Q: The target is a DUF6984 family protein from Acetobacteraceae, possibly just one domain of it, and the binder is a nanobody.

Target: MRIINNYELYFCKILYSAIPMSMDVSGNQFVWVVNQEMGSIRADYCTIYSPVHAVSTCETKDIDETPVVITLLLTKKNKFGELDFWKVNDEPIKNFFYLMENVEGSKNR

Starting design: QLQLVESGGGLVQAGGSMRLSCAASGSIIDDIMGWHRQAPGKQRELVAAILFDYTGYDDSVKGRFTISRDNTKNTVYLQMNSLKVEDTAVYYCARKPLGDINGWYWGQGTQVTVSS

Here is the predicted structure of the unmutated complex.
Amino acid sequence: MRIINNYELYFCKILYSAIPMSMDVSGNQFVWVVNQEMGSIRADYCTIYSPVHAVSTCETKDIDETPVVITLLLTKKNKFGELDFWKVNDEPIKNFFYLMENVEGSKNR
Amino acid sequence: QLQLVESGGGLVQAGGSMRLSCAASGSIIDDIMGWHRQAPGKQRELVAAILFDYTGYDDSVKGRFTISRDNTKNTVYLQMNSLKVEDTAVYYCARKPLGDINGWYWGQGTQVTVSS
């Protein structure tokens, strides 16, 4: 378990901008990594079994030009739940900082 | 546990078309859904995957195969056109839920055989 980092907050800001809810995650948020290959994270108050639902997505690309889909998921009480990263070829993300370079706008889900 | 049931496989001539279907026993709206295949003597490989309206394809099938989903029926499809003998394999519907730390959850598989 660790504090949320700057690129994770960057994507949270983008993804929250597409929904009518206030962003309730800050630089003090504790998270744990749920997927080492993709780097997906959950809020510390969520277990692996806590239900979450998708509310917005954005698309970017890895350094090898493969699309990466980033999804914001909220808890049943609409608190920050998960930030999910998925490279569409299902291979590990090579460069997480590169993901910020070509973000295409967020979509409400 | 959510179950996946594939259908639509069988024998087809090279150059032909076939559509696979995968019915899920519950909601797949927040899931990565995919089709993998395993040819005799080879490792299982990802063929196509879909999350929401985002898709990804293996290079060997781009332009020939199309993955799609119908969330109202909890069903995923693989439309396979211009089939080649090397497409012969067992095709598995697979699910990777967002928010789940495990890998892919698999269906039983359906055989696709492409004859020359």
């Amino acid at each position: 378990m660790r504090i949320i980092n700057n690129y994770e907050l960057y994507f949270c800001k983008i993804l929250y901008s597409a929904i009518p809810m206030s962003m309730d995650v800050s630089g003090n948020q504790f998270v744990w990594v749920v997927n080492q290959e993709m780097g997906s994270i959950r809020a510390d108050y969520c277990t692996i079994y806590s239900p979450v639902h998708a509310v917005s997505t954005c698309e970017t690309k890895d350094i090898d030009e493969t699309p990466v889909v980033i999804t914001l998921l909220l808890t049943k009480k609409n608190k920050f739940g998960e930030l999910d990263f998925w490279k569409v070829n299902d291979e590990p993300i090579k460069n997480f900082f590169y993901l910020m370079e070509n973000v295409e706008g967020s979509k409400n889900r | 546990q959510l179950q996946l049931v594939e259908s639509g496989g069988g024998l087809v001539q090279a150059g032909g078309s076939m559509r696979l279907s995968c019915a899920a026993s519950g909601s797949i709206i927040d899931d990565i859904m995919g089709w993998h295949r395993q040819a005799p003597g080879k490792q299982r490989e990802l063929v196509a995957a879909i999350l929401f309206d985002y898709t990804g394809y293996d290079d060997s099938v781009k332009g020939r195969f199309t993955i799609s989903r119908d969330n109202t029926k909890n069903t995923v499809y693989l439309q396979m056109n211009s089939l080649k003998v090397e497409d012969t394999a067992v095709y598995y519907c697979a699910r990777k839920p967002l928010g789940d730390i495990n890998g892919w959850y698999w269906g039983q598989g359906t055989q696709v055989t492409v004859s020359s």

How does the nanobody sit?

A: The structures and binding effects are all computed, not measured, and may be mistaken. Numbering is sequential along each chain, with no antibody scheme.

Binder I32 in CDR1 and A49 and L51 in CDR2 gather around target W86. Also in CDR2, F52 and Y54 cover the strands near target T57, and D53 pairs with target K107. In CDR3, K96 and W104 engage target D90, while L98, G99 and I101 make further contacts. Framework L46 rests against target N89.

Q: Each trial is compared with the parent, the best design so far. What's the likely effect of I101V?

A: Likely no real change in binding. This CDR3 residue lies against target V34 and I48, and valine, a carbon shorter, still reaches both. The parent keeps isoleucine.

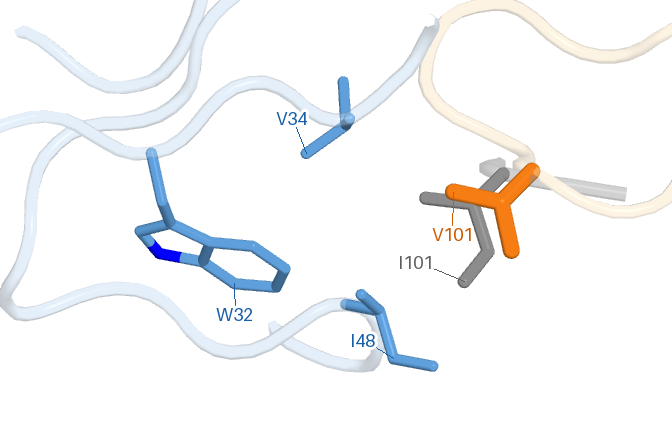
I101V, with the old side chain in gray, the new one in orange and target W32, V34 and I48 in blue. Each close-up shows one of several predicted models, with close polar atoms joined by dashes; the text goes by what most predictions agree on, which may be fewer bonds.

Q: Is the Y54F variant a stronger or weaker binder than the parent?

A: Neither, it is predicted to be about on par. Removing the hydroxyl costs a hydrogen bond to target T57, but the ring still covers target T57, E59 and V69, which seems enough in this parent. Tyrosine stays.

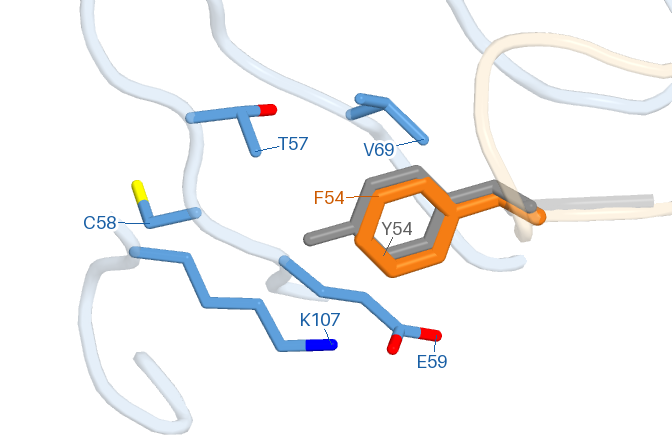
Y54F beside target T57, E59 and V69.

Q: Would dropping K96L from the panel mean missing a better binder?

A: No, predicted binding falls sharply. Lysine forms a salt bridge with target D90, which uncharged leucine cannot do. That is a plausible cause, though the variant has no reliable bound position to inspect.

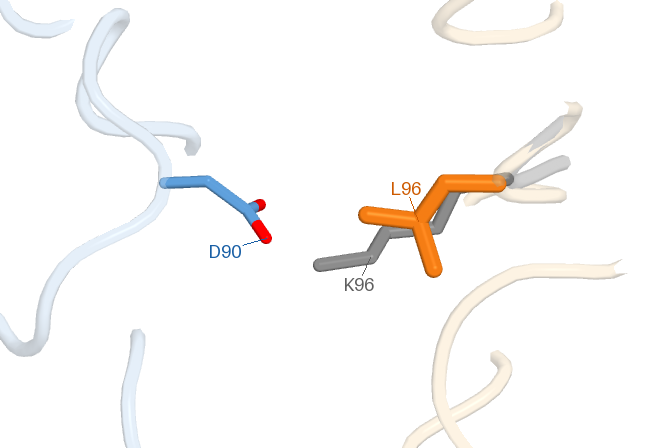
K96L laid onto the parent's pose, near target D90.

Q: What's the likely effect of F52V+Y54W?

A: Likely a large loss in binding. In the parent, F52 touches target A54, T57, T71 and R109, and Y54 hydrogen-bonds to target T57. With one side chain shrunk and the other enlarged, the nanobody's placement becomes uncertain, and this trial cannot separate their effects.

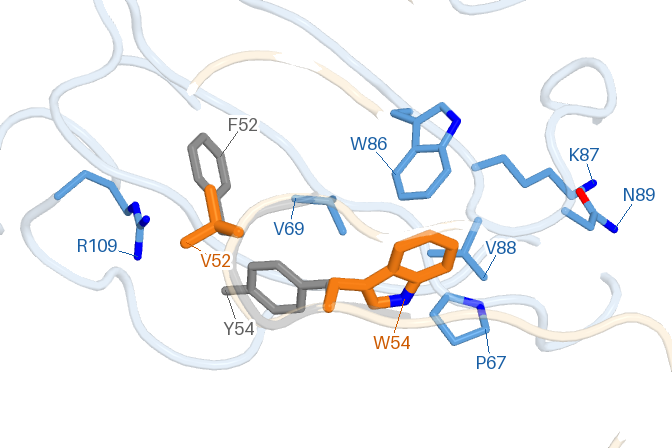
F52V+Y54W laid onto the parent's pose, near target V69, W86, V88 and R109.

Q: Is F52L stronger or weaker than the parent?

A: Much weaker, by prediction, with no dependable picture of the complex. Leucine is still hydrophobic, so the surface around target T57 and R109 may need the broad, flat face of a ring.

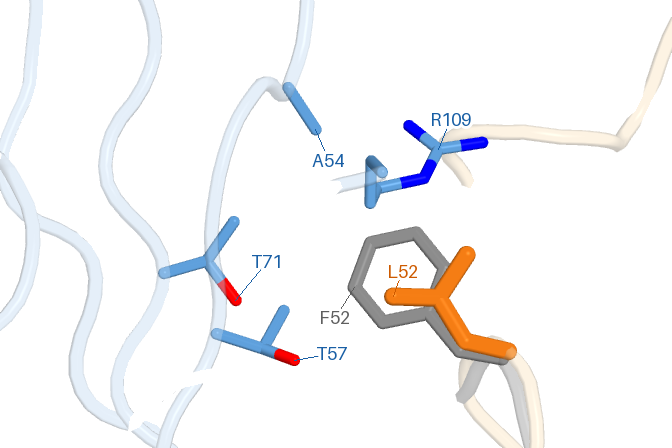
F52L with target A54, T57, T71 and R109.

Q: If I skip G99D, do I miss a better binder?

A: No, binding is expected to decline steeply. The backbone of this CDR3 glycine hydrogen-bonds to target R42 and E82. Aspartate might crowd that close approach, restrict the loop or repel target E82, but its placement is too uncertain to say which.

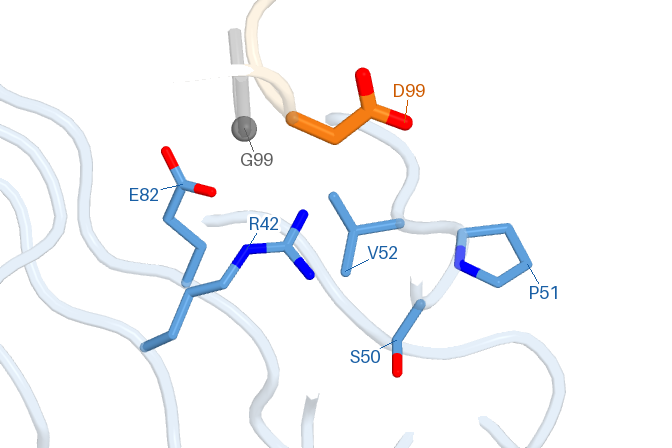
G99D laid onto the parent's pose, near target R42, V52 and E82.

Q: What is Y54L likely to do?

A: Likely weaken binding a great deal, and no trustworthy pose emerges. Leucine has neither tyrosine's hydroxyl for target T57 nor its ring for target E59 and V69. Since phenylalanine is tolerated in this parent, losing both features may be the trouble.

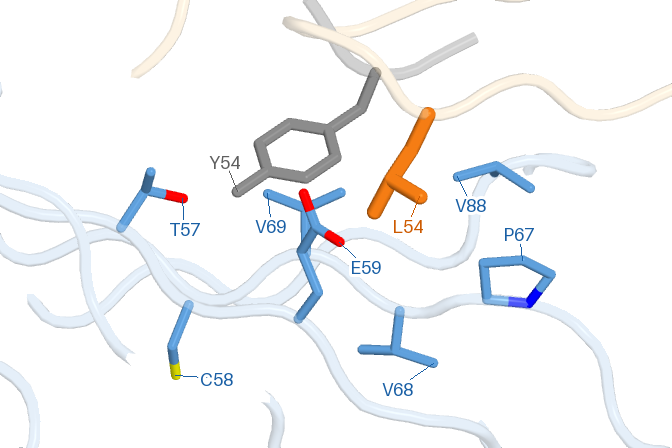
Y54L among target T57, E59, V69 and V88.

Q: Does I32R bind more strongly or more weakly than the parent?

A: More strongly, the prediction says. Isoleucine only leans on target W86. Arginine keeps that contact and adds a salt bridge to target D84, apparently suiting a spot where a ring sits beside an acid. Binder D30 loses its hydrogen bond to the backbone of target A54, and binder F52 leaves target A54 and T71, but the trade seems worthwhile. I32R joins the parent.

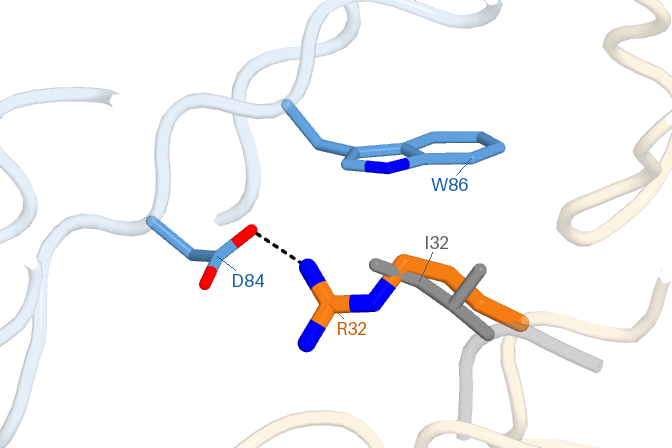
I32R beside target D84 and W86.

Q: Would leaving out Y54F on this new parent cost me a better binder?

A: No, here predicted binding declines. The ring stays against target E59 and V69 but loses both its hydrogen bond and its packing with target T57. Binder D53 also loses its salt bridge to target K107. A substitution that is harmless in one parent can carry a cost in another.

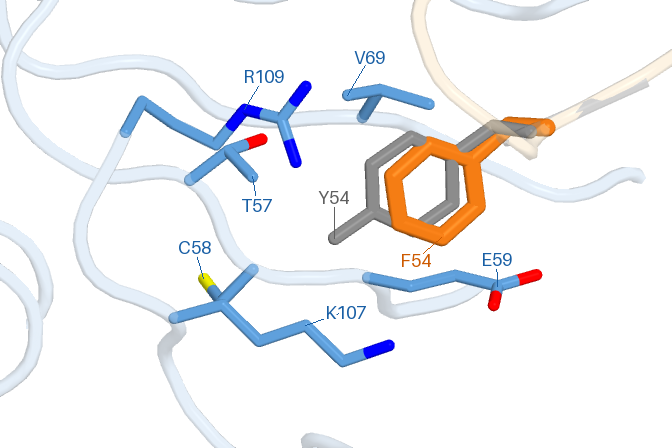
Y54F with target T57, E59, V69 and K107.

Q: What's the likely effect of Y54G?

A: Likely a loss in binding. Without a side chain, the position gives up target T57 and only grazes target E59, V69 and V88. Binder D30 replaces D53 in pairing with target R109, and binder I101 leaves target V34. Binder F52 and L98 pick up target T71, apparently too little to compensate.

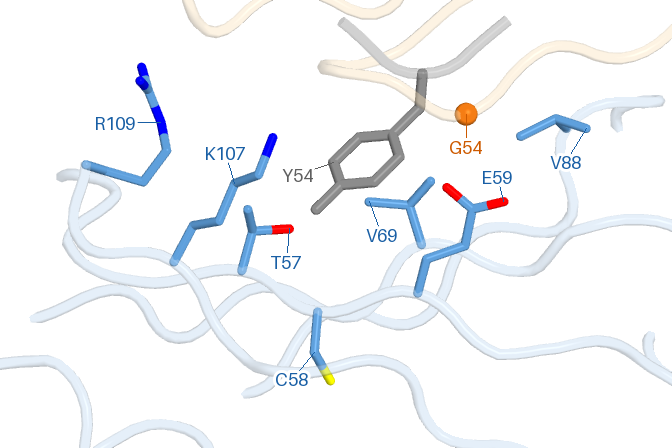
Y54G near target T57, E59, V69 and V88.

Q: Is L98D a stronger or weaker binder than the parent?

A: Weaker, as modelled. In this parent, the CDR3 leucine only brushes target A54, T71, L73 and D84, and aspartate sits just as lightly near target R42, V52, L73 and E82. The cost may lie in adding negative charge near target acids, or farther along the loop, where binder K96 loses its salt bridge to target D90 and binder W104 stops resting against that residue.

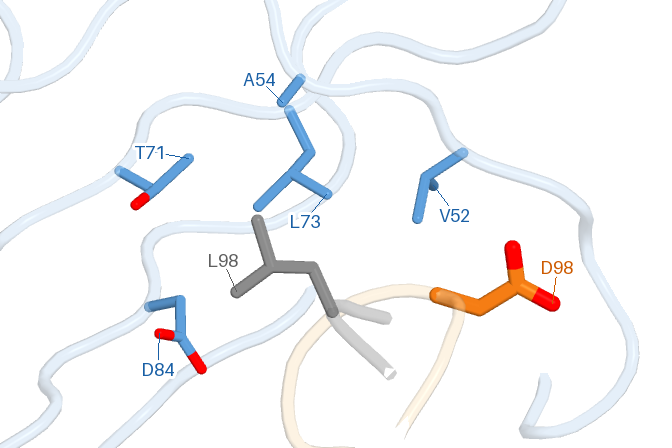
L98D with target V52, A54, T71, L73 and D84.

Q: Suppose I drop D53E. Would I miss a better binder?

A: Yes, keep it, as it is predicted to bind better. In this parent aspartate already forms salt bridges with target K107 and R109, and glutamate has the same partners, so the contacts don't explain the gain. The extra carbon may let the charges meet more comfortably. The parent now carries I32R+D53E.

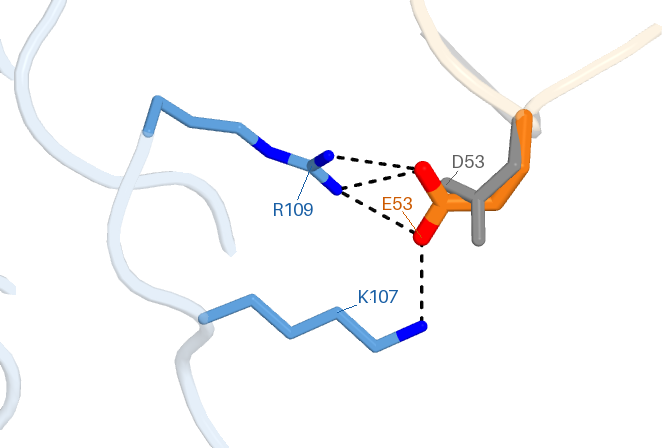
D53E beside target K107 and R109.

Q: What should I expect from R32Y?

A: Likely a large loss in binding. Tyrosine still lies against target W86 and also touches target D84, but a hydrogen bond replaces the salt bridge, suggesting that the charge matters. Binder Y54 also loses its packing against target T57 and a hydrogen bond it makes to target R109 in this parent, and binder W104 loses its bond to target D90.

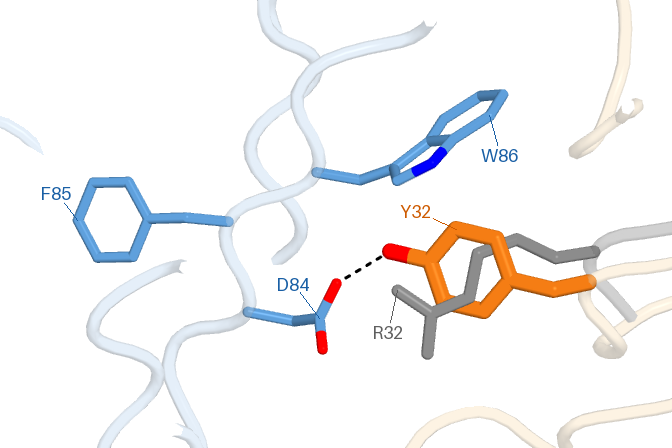
R32Y with target D84, F85 and W86.

Q: Is Y54T stronger or weaker than the parent?

A: Neither, its computed binding is about level. Threonine trades tyrosine's hydrogen bonds to target T57 and R109 for one to target E59, and nestles against target E59, P67, V69 and V88. Binder L51 and F52 gain contact with target V69, and binder W104 with target W86. A small hydroxyl-bearing residue seems to offer another way to fit, but the parent keeps tyrosine.

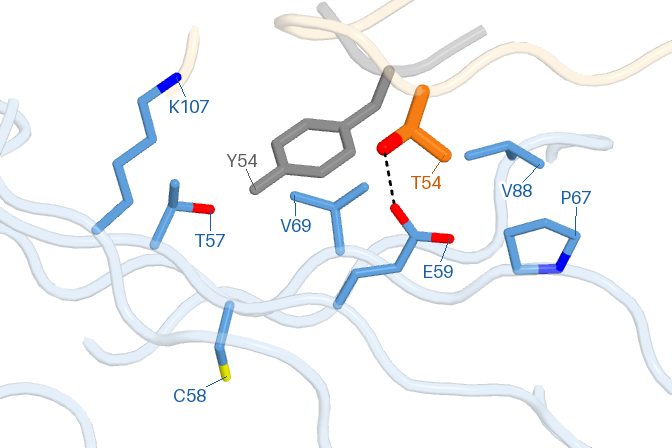
Y54T among target T57, E59, P67, V69 and V88.

Q: Would a panel without Y54R be missing a better binder?

A: No, predicted binding drops heavily. Arginine forms a salt bridge with target E59 and touches target V69, but tyrosine's bonds to target T57 and R109 are gone. The gains elsewhere match threonine's, so the contacts leave the gap unexplained. Perhaps a positive charge sits poorly near target K107 and R109.

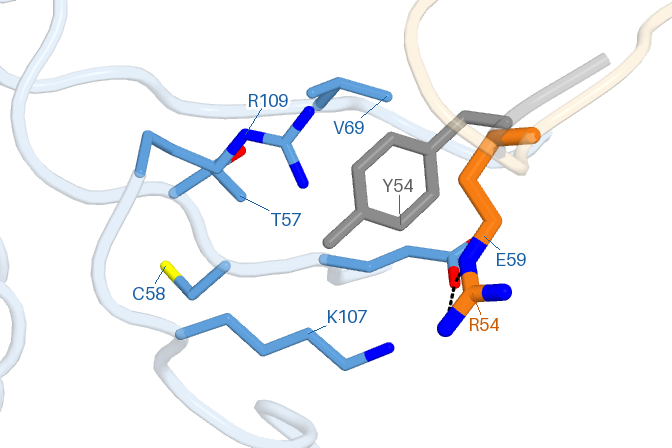
Y54R with target E59, V69, K107 and R109.

Q: What's the likely effect of K96R+W104L?

A: Likely a gain in binding. In this parent, K96 no longer pairs with target D90 and only skims target N35, while W104 hydrogen-bonds to target D90. Arginine restores the salt bridge, and leucine makes no lasting target contact. Binder L46 also reaches target D90, and binder I101 reaches target R42. Neither substitution is tried alone, so neither can take the credit. Both join the parent.

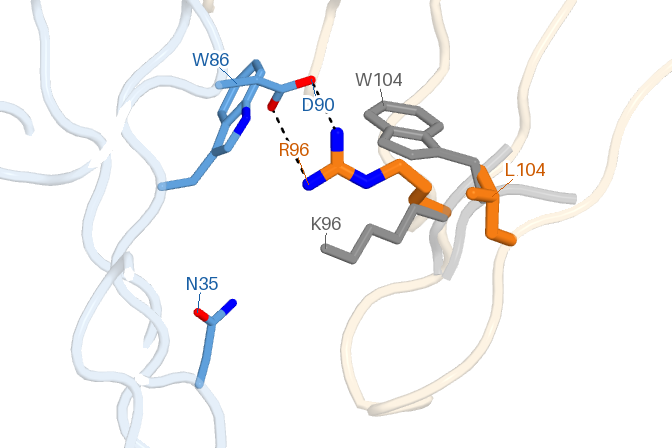
K96R+W104L near target N35, W86 and D90.

Q: Is the R32M variant stronger or weaker than that parent?

A: Far weaker, according to the prediction. Methionine is long and flexible and keeps the contact with target W86, but it cannot form the salt bridge to target D84. As with tyrosine here, packing does not seem to make up for the missing charge.

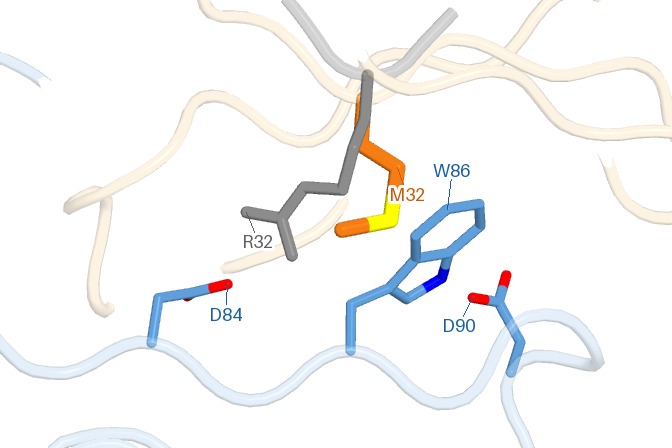
R32M beside target D84, W86 and D90.

Q: If I set E53A aside, do I miss a better binder?

A: No, its modelled binding is much poorer. Alanine gives up the salt bridges to target K107 and R109 and has no stable contact of its own. Binder Y54 also loses its hydrogen bond to target R109. Binder D30 pairs with that arginine instead, but appears to be a poor stand-in.

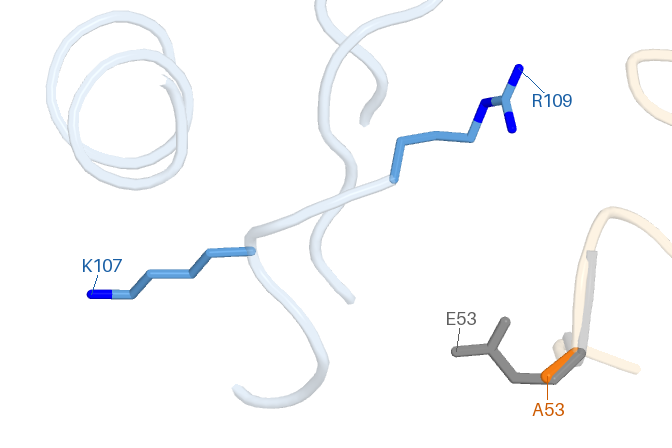
E53A with target K107 and R109.

Q: Which design comes out best overall?

A: The one carrying I32R+D53E+K96R+W104L. It is predicted to bind far better than the start, with a confidently modelled interface.

Final design: QLQLVESGGGLVQAGGSMRLSCAASGSIIDDRMGWHRQAPGKQRELVAAILFEYTGYDDSVKGRFTISRDNTKNTVYLQMNSLKVEDTAVYYCARRPLGDINGLYWGQGTQVTVSS

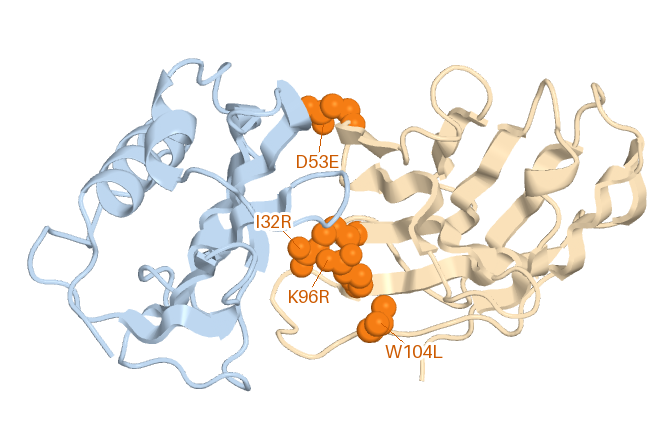
The whole final complex, with the target in pale blue, the binder in pale orange and the side chains that differ from the start as orange spheres.

Q: So what does this target want from a binder?

A: The predictions favor long, charged side chains that meet opposite charges. Binder position 32 does best with arginine, which pairs with target D84 while lying against target W86, a ring also flanked by binder A49 and L51. Binder position 53 wants an acid for target K107 and R109, preferably glutamate. Binder position 96 wants a positive charge for target D90, with arginine favored in combination with W104L.

Around these, the predictions favor keeping the ring of binder F52 and the glycine at 99, whose backbone bonds to target R42. Isoleucine or valine serves at binder 101, against target V34 and I48. Binder 54 does best with an uncharged hydroxyl-bearing residue, tyrosine or threonine, while phenylalanine holds up only in the starting design.

They argue against removing the binder's charges at 32, 53 or 96, putting leucine at 52, placing aspartate at 98 or 99, or using leucine, glycine or arginine at 54.